The target was peptidyl-prolyl cis-trans isomerase C from Gammaproteobacteria, an enzyme that interconverts the cis and trans forms of peptide bonds preceding proline.

Target sequence: MEIRHILLHTPLLVEPIIKNLEEGADFAQLAQEHSACPSAKDGGKLGNMSEQDFPAEIKEALESAPLGTVVGPIETHHGIHILRKDNRS

The site included a stretch from Q32 to D42, with A36, C37 and P38 at its middle and charged residues toward its ends. It also took in a hydrophobic group (L46, M49, F54 and P55) and a histidine-rich surface (H5, H9, H77 and H78). The binder was a 69-residue minibinder that met this site with its first two helices and the loop between them.

Starting sequence: SRMKKLKYIDEKMADLIKEKLGSMDGLTADDWFDLMDIFLGVEPKLDEEKSLDEIAEESVNEFIEKMNQ

The predicted pose of the binder on its target:
């Protein structure tokens, strides 16, 4: 299982990004274009991470989410997180 | 704009990390959170007399040093 991630430093991007995802936009492409994390260049791939590695709120949301569904937005001191569980490539 | 500068630094940091480590596939959760914390501190550095490349290099060096602790 692979986790993709979008980190946003501004709430202004949250609603447009969620709307694009609901309309079927490519999560990896949105991560490349908008994520404020070096994983953005790889489409938001967070290699060796699993659900248990995240802070509790994100962990609980990831554990309950079906594969391929968008998780978030979830705010931490790092910013605003949008995630998706994918099958391993 | 500041957002374009931040995006450039973000991409440059990813490139530098891959050069130094070979890939980002081996990063732990702690490594990723450390990297997010370091990048959070980049935006105020845009007001300093440093190039975007210098900021990216310094940020990656900070990250690598923290990984080794």
């Amino acid at each position: 299982m692979e986790i993709r991630h979008i980190l946003l430093h501004t709430p202004l991007l949250v609603e447009p990004i969620i709307k694009n995802l609901e309309e079927g936009a490519d999560f990896a492409q949105l991560a490349q274009e908008h994520s404020a994390c070096p994983s953005a260049k790889d489409g938001g791939k967070l290699g060796n991470m699993s659900e248990q590695d995240f802070p509790a709120e994100i962990k609980e949301a990831l554990e309950s989410a079906p594969l391929g569904t968008v998780v978030g937005p979830i705010e931490t001191h790092h910013g605003i997180h949008i995630l998706r569980k994918d099958n391993r490539s | 704009s500041r957002m374009k500068k931040l995006k450039y630094i973000d991409e440059k940091m990813a490139d530098l990390i891959k050069e130094k480590l070979g890939s980002m596939d081996g990063l732990t959760a702690d490594d990723w959170f450390d990297l997010m914390d370091i990048f959070l501190g980049v935006e105020p550095k845009l007001d300093e007399e440093k190039s975007l490349d210098e900021i990216a290099e310094e940020s990656v060096n900070e990250f690598i040093e923290k990984m080794n602790q």

All structures and binding outcomes here were computed predictions of the interface and its quality, and none was checked by experiment. Each variant was made from the working design, meaning the best one up to that point, and compared with it.

## Variant 1: position 27

The mutation was L to P at position 27, and the predicted verdict was an impaired binder. Binder L27 lay in the loop between the helices and only grazed target N48. With proline, the binder could not be placed reliably on the target. Proline restricts the backbone and removes an amide hydrogen, so the cost may have come from a change in loop shape.

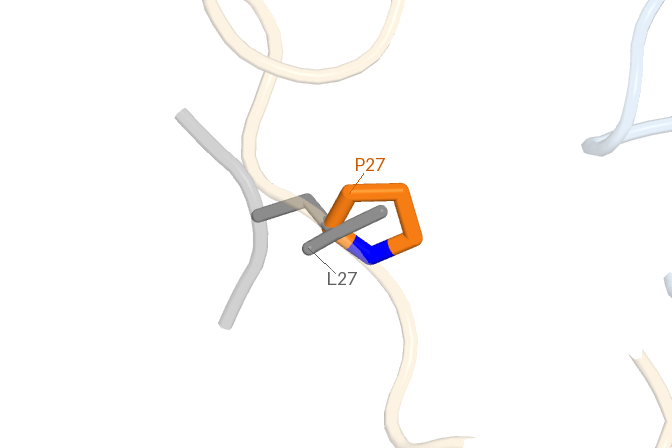
L to P at position 27, with the old side chain gray and the new one orange; target residues, blue in the close-ups, are too distant to appear here. The close-ups each come from a single predicted structure, whose polar contacts are dashed; some don't hold up in repeat predictions, and the text doesn't count them.

## Variant 2: position 34

What D to I at position 34 did to predicted binding was improve it greatly. Neither side chain at this helix 2 position kept a steady contact with the target, so direct contacts did not explain the gain. Aspartate is a poor helix former, and isoleucine may have steadied the helix that carried much of the interface. The mutation entered the working design.

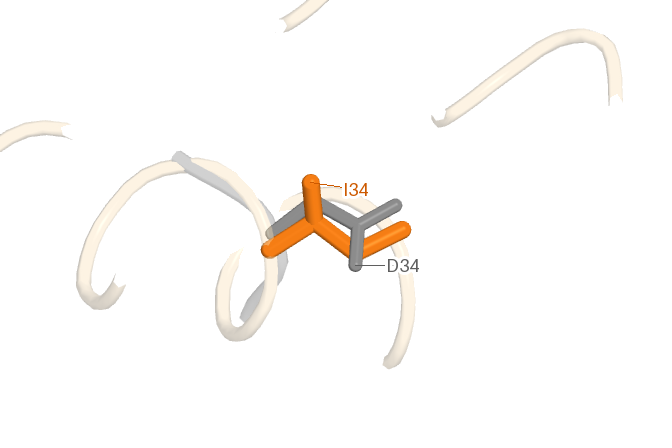
D to I at position 34, with no target residue near enough to be drawn.

## Variant 3: position 37

D to S at position 37 was expected to weaken binding severely. Binder D37, in helix 2, had hydrogen bonded to target H77 and H78, and the serine variant gave no dependable model of the complex. A carboxylate can engage both histidines at once, which the shorter, neutral serine probably could not. Aspartate was kept.

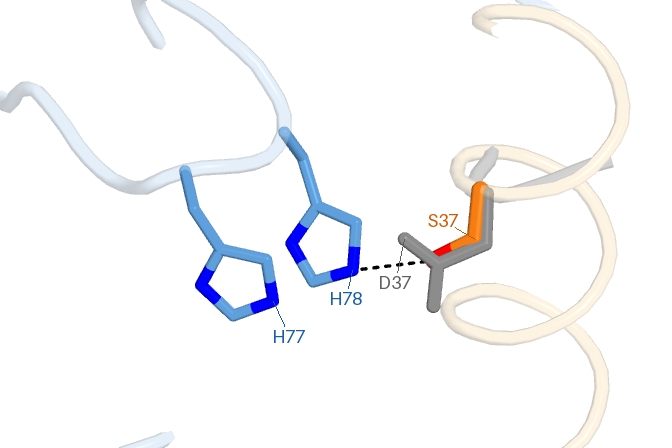
D to S at position 37, with target H77 and H78.

## Variant 4: position 24

For M to Y at position 24, the prediction was a poorer binder. Both side chains rested against target P38 from the binder's loop. Elsewhere, the salt bridge from binder K18 to target D42 disappeared, as did packing of binder D10 on target C37 and binder F39 on target H9. Gains included a hydrogen bond from the binder D25 backbone to target N48. The rigid ring may have shifted an interface that flexible methionine fitted more easily, and the mutation was dropped.

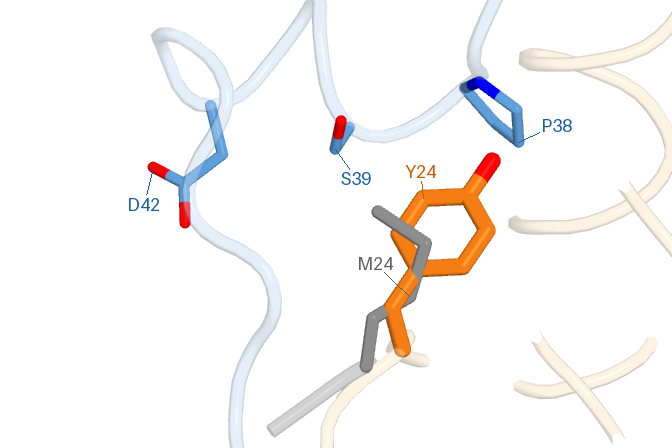
M to Y at position 24, with target P38, S39 and D42.

## Variant 5: position 35

The effect of L to M at position 35 was to reduce predicted binding. This helix 2 residue touched target P38 in both designs, so the contacts offered no explanation. Branched leucine may have fitted the proline ring more snugly, with less freedom to lose on binding. Leucine stayed.

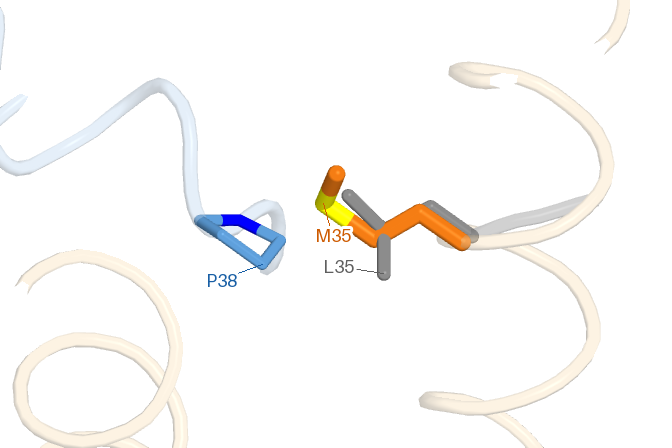
L to M at position 35, with target P38.

## Variant 6: positions 18, 36 and 39

Together, K to I at position 18, M to V at position 36 and F to M at position 39 were expected to weaken binding sharply. Binder K18, in helix 1, had formed a salt bridge with target D42. In helix 2, M36 had reached target H5, L7, C37 and H78, while F39 had lain against target H9 and A36.

The variant had no reliable binding geometry and was discarded. Isoleucine cannot form a salt bridge and valine lacks methionine's reach, but this variant alone could not assign the loss to any one mutation.

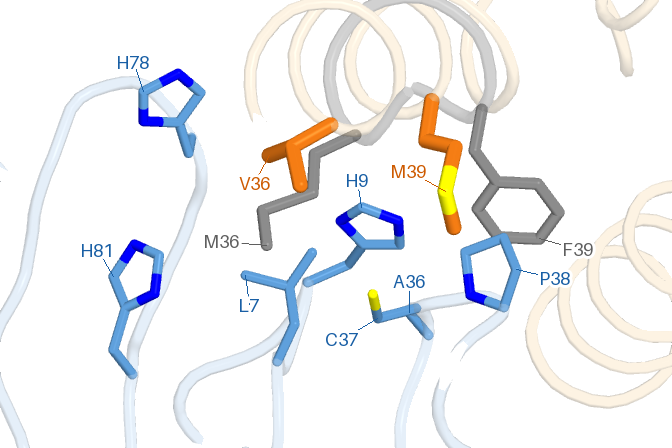
M to V at position 36 and F to M at position 39, with target L7, H9, A36, C37, P38, H78 and H81.

## Variant 7: position 32

For W to I at position 32, the computed verdict was a badly impaired binder. Binder W32, in helix 2, had spread across target C37, S39, L46 and M49. With isoleucine, the binder's placement became uncertain. Hydrophobicity alone was apparently insufficient, probably because a small branched side chain cannot cover the same surface as an indole ring. Tryptophan was retained.

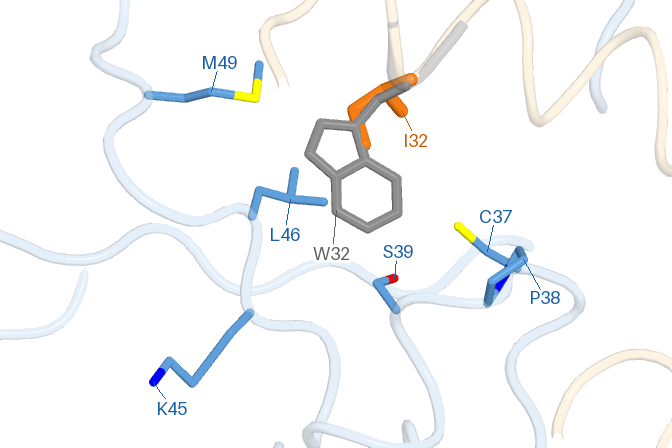
W to I at position 32, overlaid on the earlier design's pose, with target C37, P38, S39, K45, L46 and M49.

## Variant 8: position 10

What D to S at position 10 did to predicted binding was essentially nothing. Binder D10, in helix 1, had packed against target C37, whereas serine only brushed target C37 and P38. The aspartate had no salt bridge or hydrogen bond to the target, which suggested that its carboxylate contributed little. The working design was unchanged.

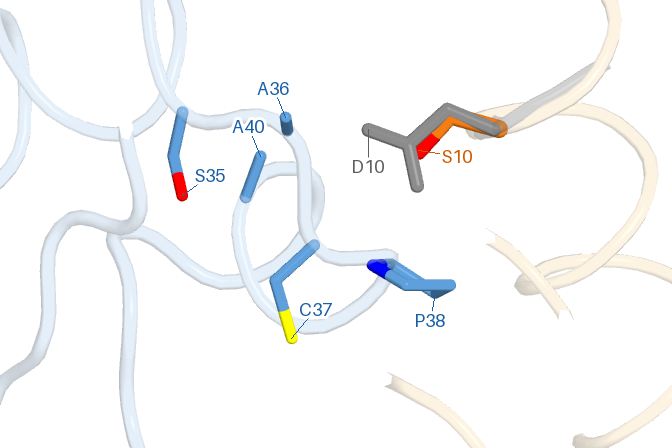
D to S at position 10, with target S35, A36, C37, P38 and A40.

## Variant 9: position 39

F to M at position 39 was expected to improve binding greatly. Phenylalanine had contacted target H9 and A36, while methionine settled against target P38. The binder D25 backbone gained a hydrogen bond to target N48 and binder F33 gained packing on target M49, although binder M36 lost touch with target C37. A slimmer, flexible side chain may have let helix 2 seat better.

The mutation was carried forward. Its benefit as a single mutation suggested that the loss in variant 6 involved the mutation at position 18, the one at position 36, or both.

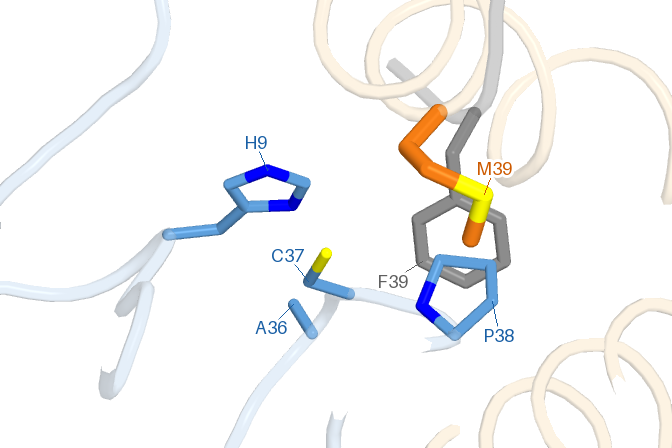
F to M at position 39, with target H9, A36, C37 and P38.

## Variant 10: position 15

With D to Y at position 15, the predicted verdict was a much weaker binder. Binder D15, in helix 1, had formed a salt bridge with target K41, and tyrosine found no lasting contact in its place. Binder M36 regained target C37, but this apparently did not make up for the missing charge pair. Aspartate stayed.

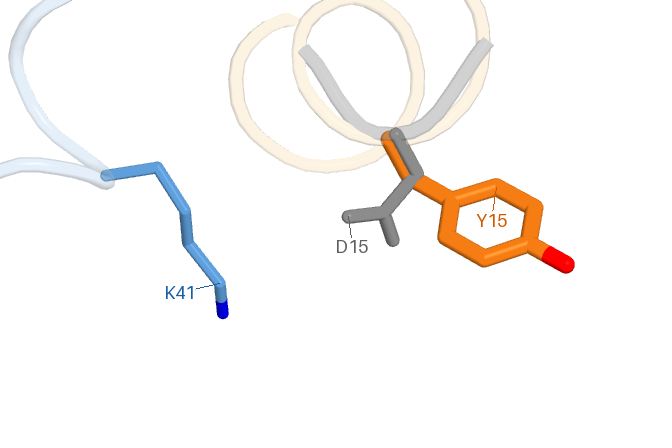
D to Y at position 15, with target K41.

## Variant 11: positions 10, 23 and 49

The joint effect of D to V at position 10, S to G at position 23 and E to G at position 49 was a large improvement in predicted binding. Binder V10 packed against target A36, a natural nonpolar partner, where D10 had met target C37. Binder positions 23 and 49 lay in loops and had no steady target contact before or after.

Binder K7 exchanged its hydrogen bond to the target Q32 backbone for a salt bridge with target E33, and binder M39 added contact with target A36. Valine may have improved local packing, and the glycines may have eased loop turns, but their contributions were not separated. All three entered the working design.

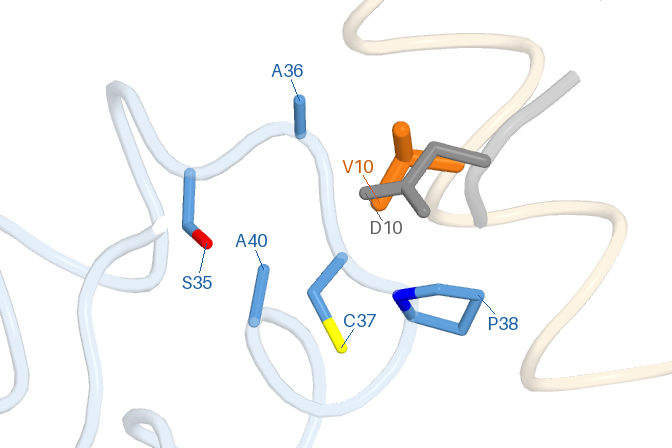
D to V at position 10, with target S35, A36, C37, P38 and A40.

## Variant 12: position 32

W to E at position 32 was expected to weaken binding. In the working design, W32 covered target C37, S39, L46 and M49 and hydrogen bonded to the L46 backbone. Glutamate kept only the M49 contact. Binder D37 also lost its bond to target H78, while binder I17 and M24 picked up target P38 and S39, respectively. As with isoleucine, loss of the broad ring was the likely cause, and tryptophan remained.

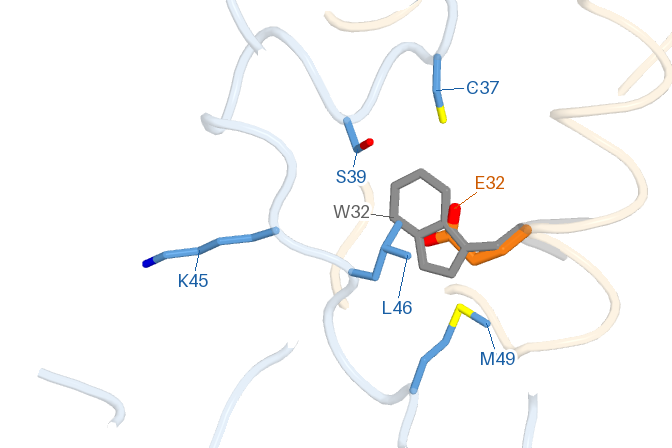
W to E at position 32, with target C37, S39, K45, L46 and M49.

## Variant 13: position 43

For E to M at position 43, the prediction was an equivalent binder. Binder E43, late in helix 2, had hydrogen bonded to target H9, and methionine made no consistent contact. That bond seemed to add little, perhaps because water could satisfy the same groups. The mutation was not adopted.

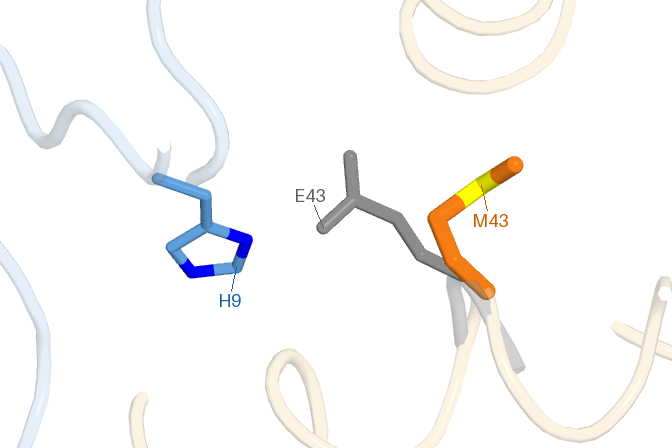
E to M at position 43, with target H9.

## Variant 14: position 44

Relative to the working design, P to E at position 44 did essentially nothing to modelled binding. Neither residue at this late helix 2 position steadily engaged the target, which may explain why a change in both charge and backbone freedom was tolerated. Proline was left in place.

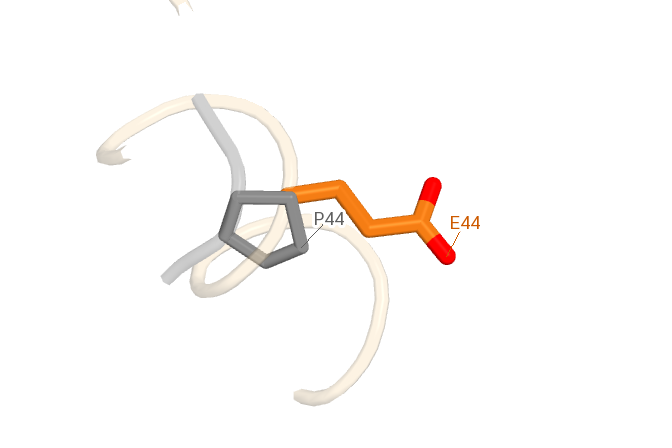
P to E at position 44, with no target residue close enough to show.

## Variant 15: positions 14, 37 and 39

A to Y at position 14, D to S at position 37 and M to F at position 39 were together expected to weaken binding greatly. In helix 1, Y14 kept alanine's contacts with target P38 and K41 and added target D42. Binder S37 bonded to target H78 but no longer to H77, and binder F39 traded target P38 for H9 while keeping A36. Binder K7 also lost its salt bridge with target E33, and binder M24 left target P38.

The mutations at positions 37 and 39 both ran against earlier single-mutation results, so the loss could not be pinned on tyrosine. None was kept.

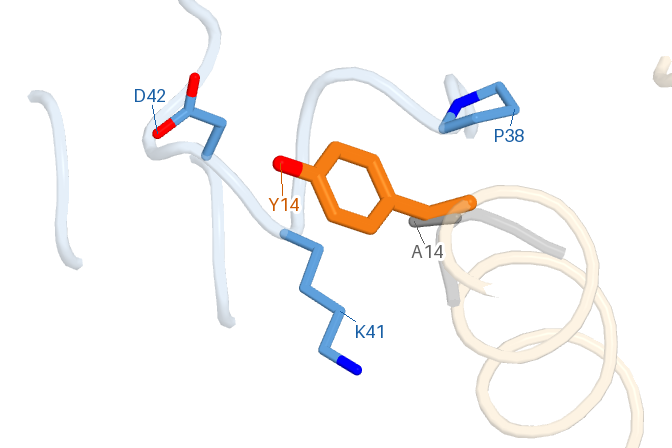
A to Y at position 14, with target P38, K41 and D42.

## Variant 16: position 11

With E to D at position 11, the computed verdict was a comparable binder. Binder E11, in helix 1, had only skimmed target Q32 and K41, while aspartate packed against K41. Binder K7 switched from target E33 back to the Q32 backbone, and binder M39 lost target A36. The charge was conserved, and these shifts were apparently minor or offsetting. Glutamate stayed.

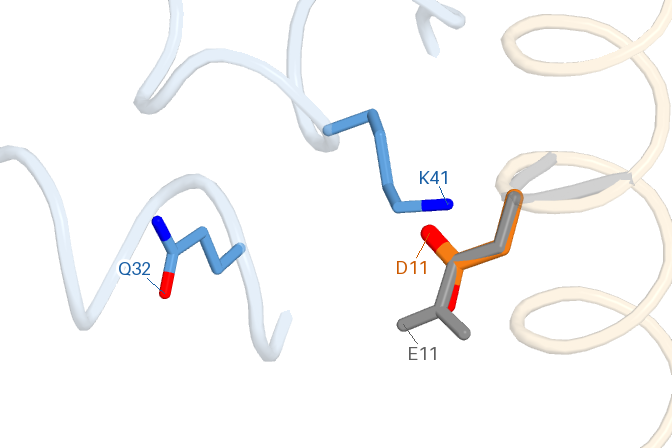
E to D at position 11, with target Q32 and K41.

## The resulting design

The best design overall was variant 11, predicted to bind far better than the start. It carried D to V at position 10, S to G at position 23, D to I at position 34, F to M at position 39 and E to G at position 49.

Final sequence: SRMKKLKYIVEKMADLIKEKLGGMDGLTADDWFILMDIMLGVEPKLDEGKSLDEIAEESVNEFIEKMNQ

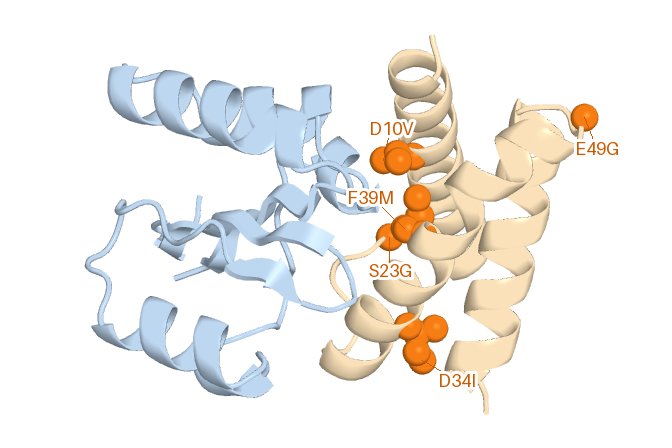
The whole final complex, with the target pale blue, the binder pale orange and the side chains that differ from the start as orange spheres.

## What the target wanted from a binder

The predictions favored a hydrophobic face on helix 2, with tryptophan at position 32 spanning target C37, S39, L46 and M49. Around target P38, they preferred methionine to an aromatic ring at binder positions 24 and 39, and leucine to methionine at position 35. Binder F33, M36 and L40 extended this face toward the target histidines, though none was tested alone.

Among polar contacts, they favored aspartate at binder position 37 for target H77 and H78, and aspartate at position 15 for target K41. Binder K7 and K18 supplied further salt bridges, to target E33 and D42. Isoleucine was preferred to aspartate at position 34 despite making no steady contact, and valine at position 10 was favored in company with the two loop glycines. Positions 11, 43 and 44 tolerated the mutations tried.

The predictions argued against replacing binder W32, removing the carboxylates at positions 15 and 37, putting the tested aromatic rings at positions 24 and 39, or placing proline in the loop at position 27.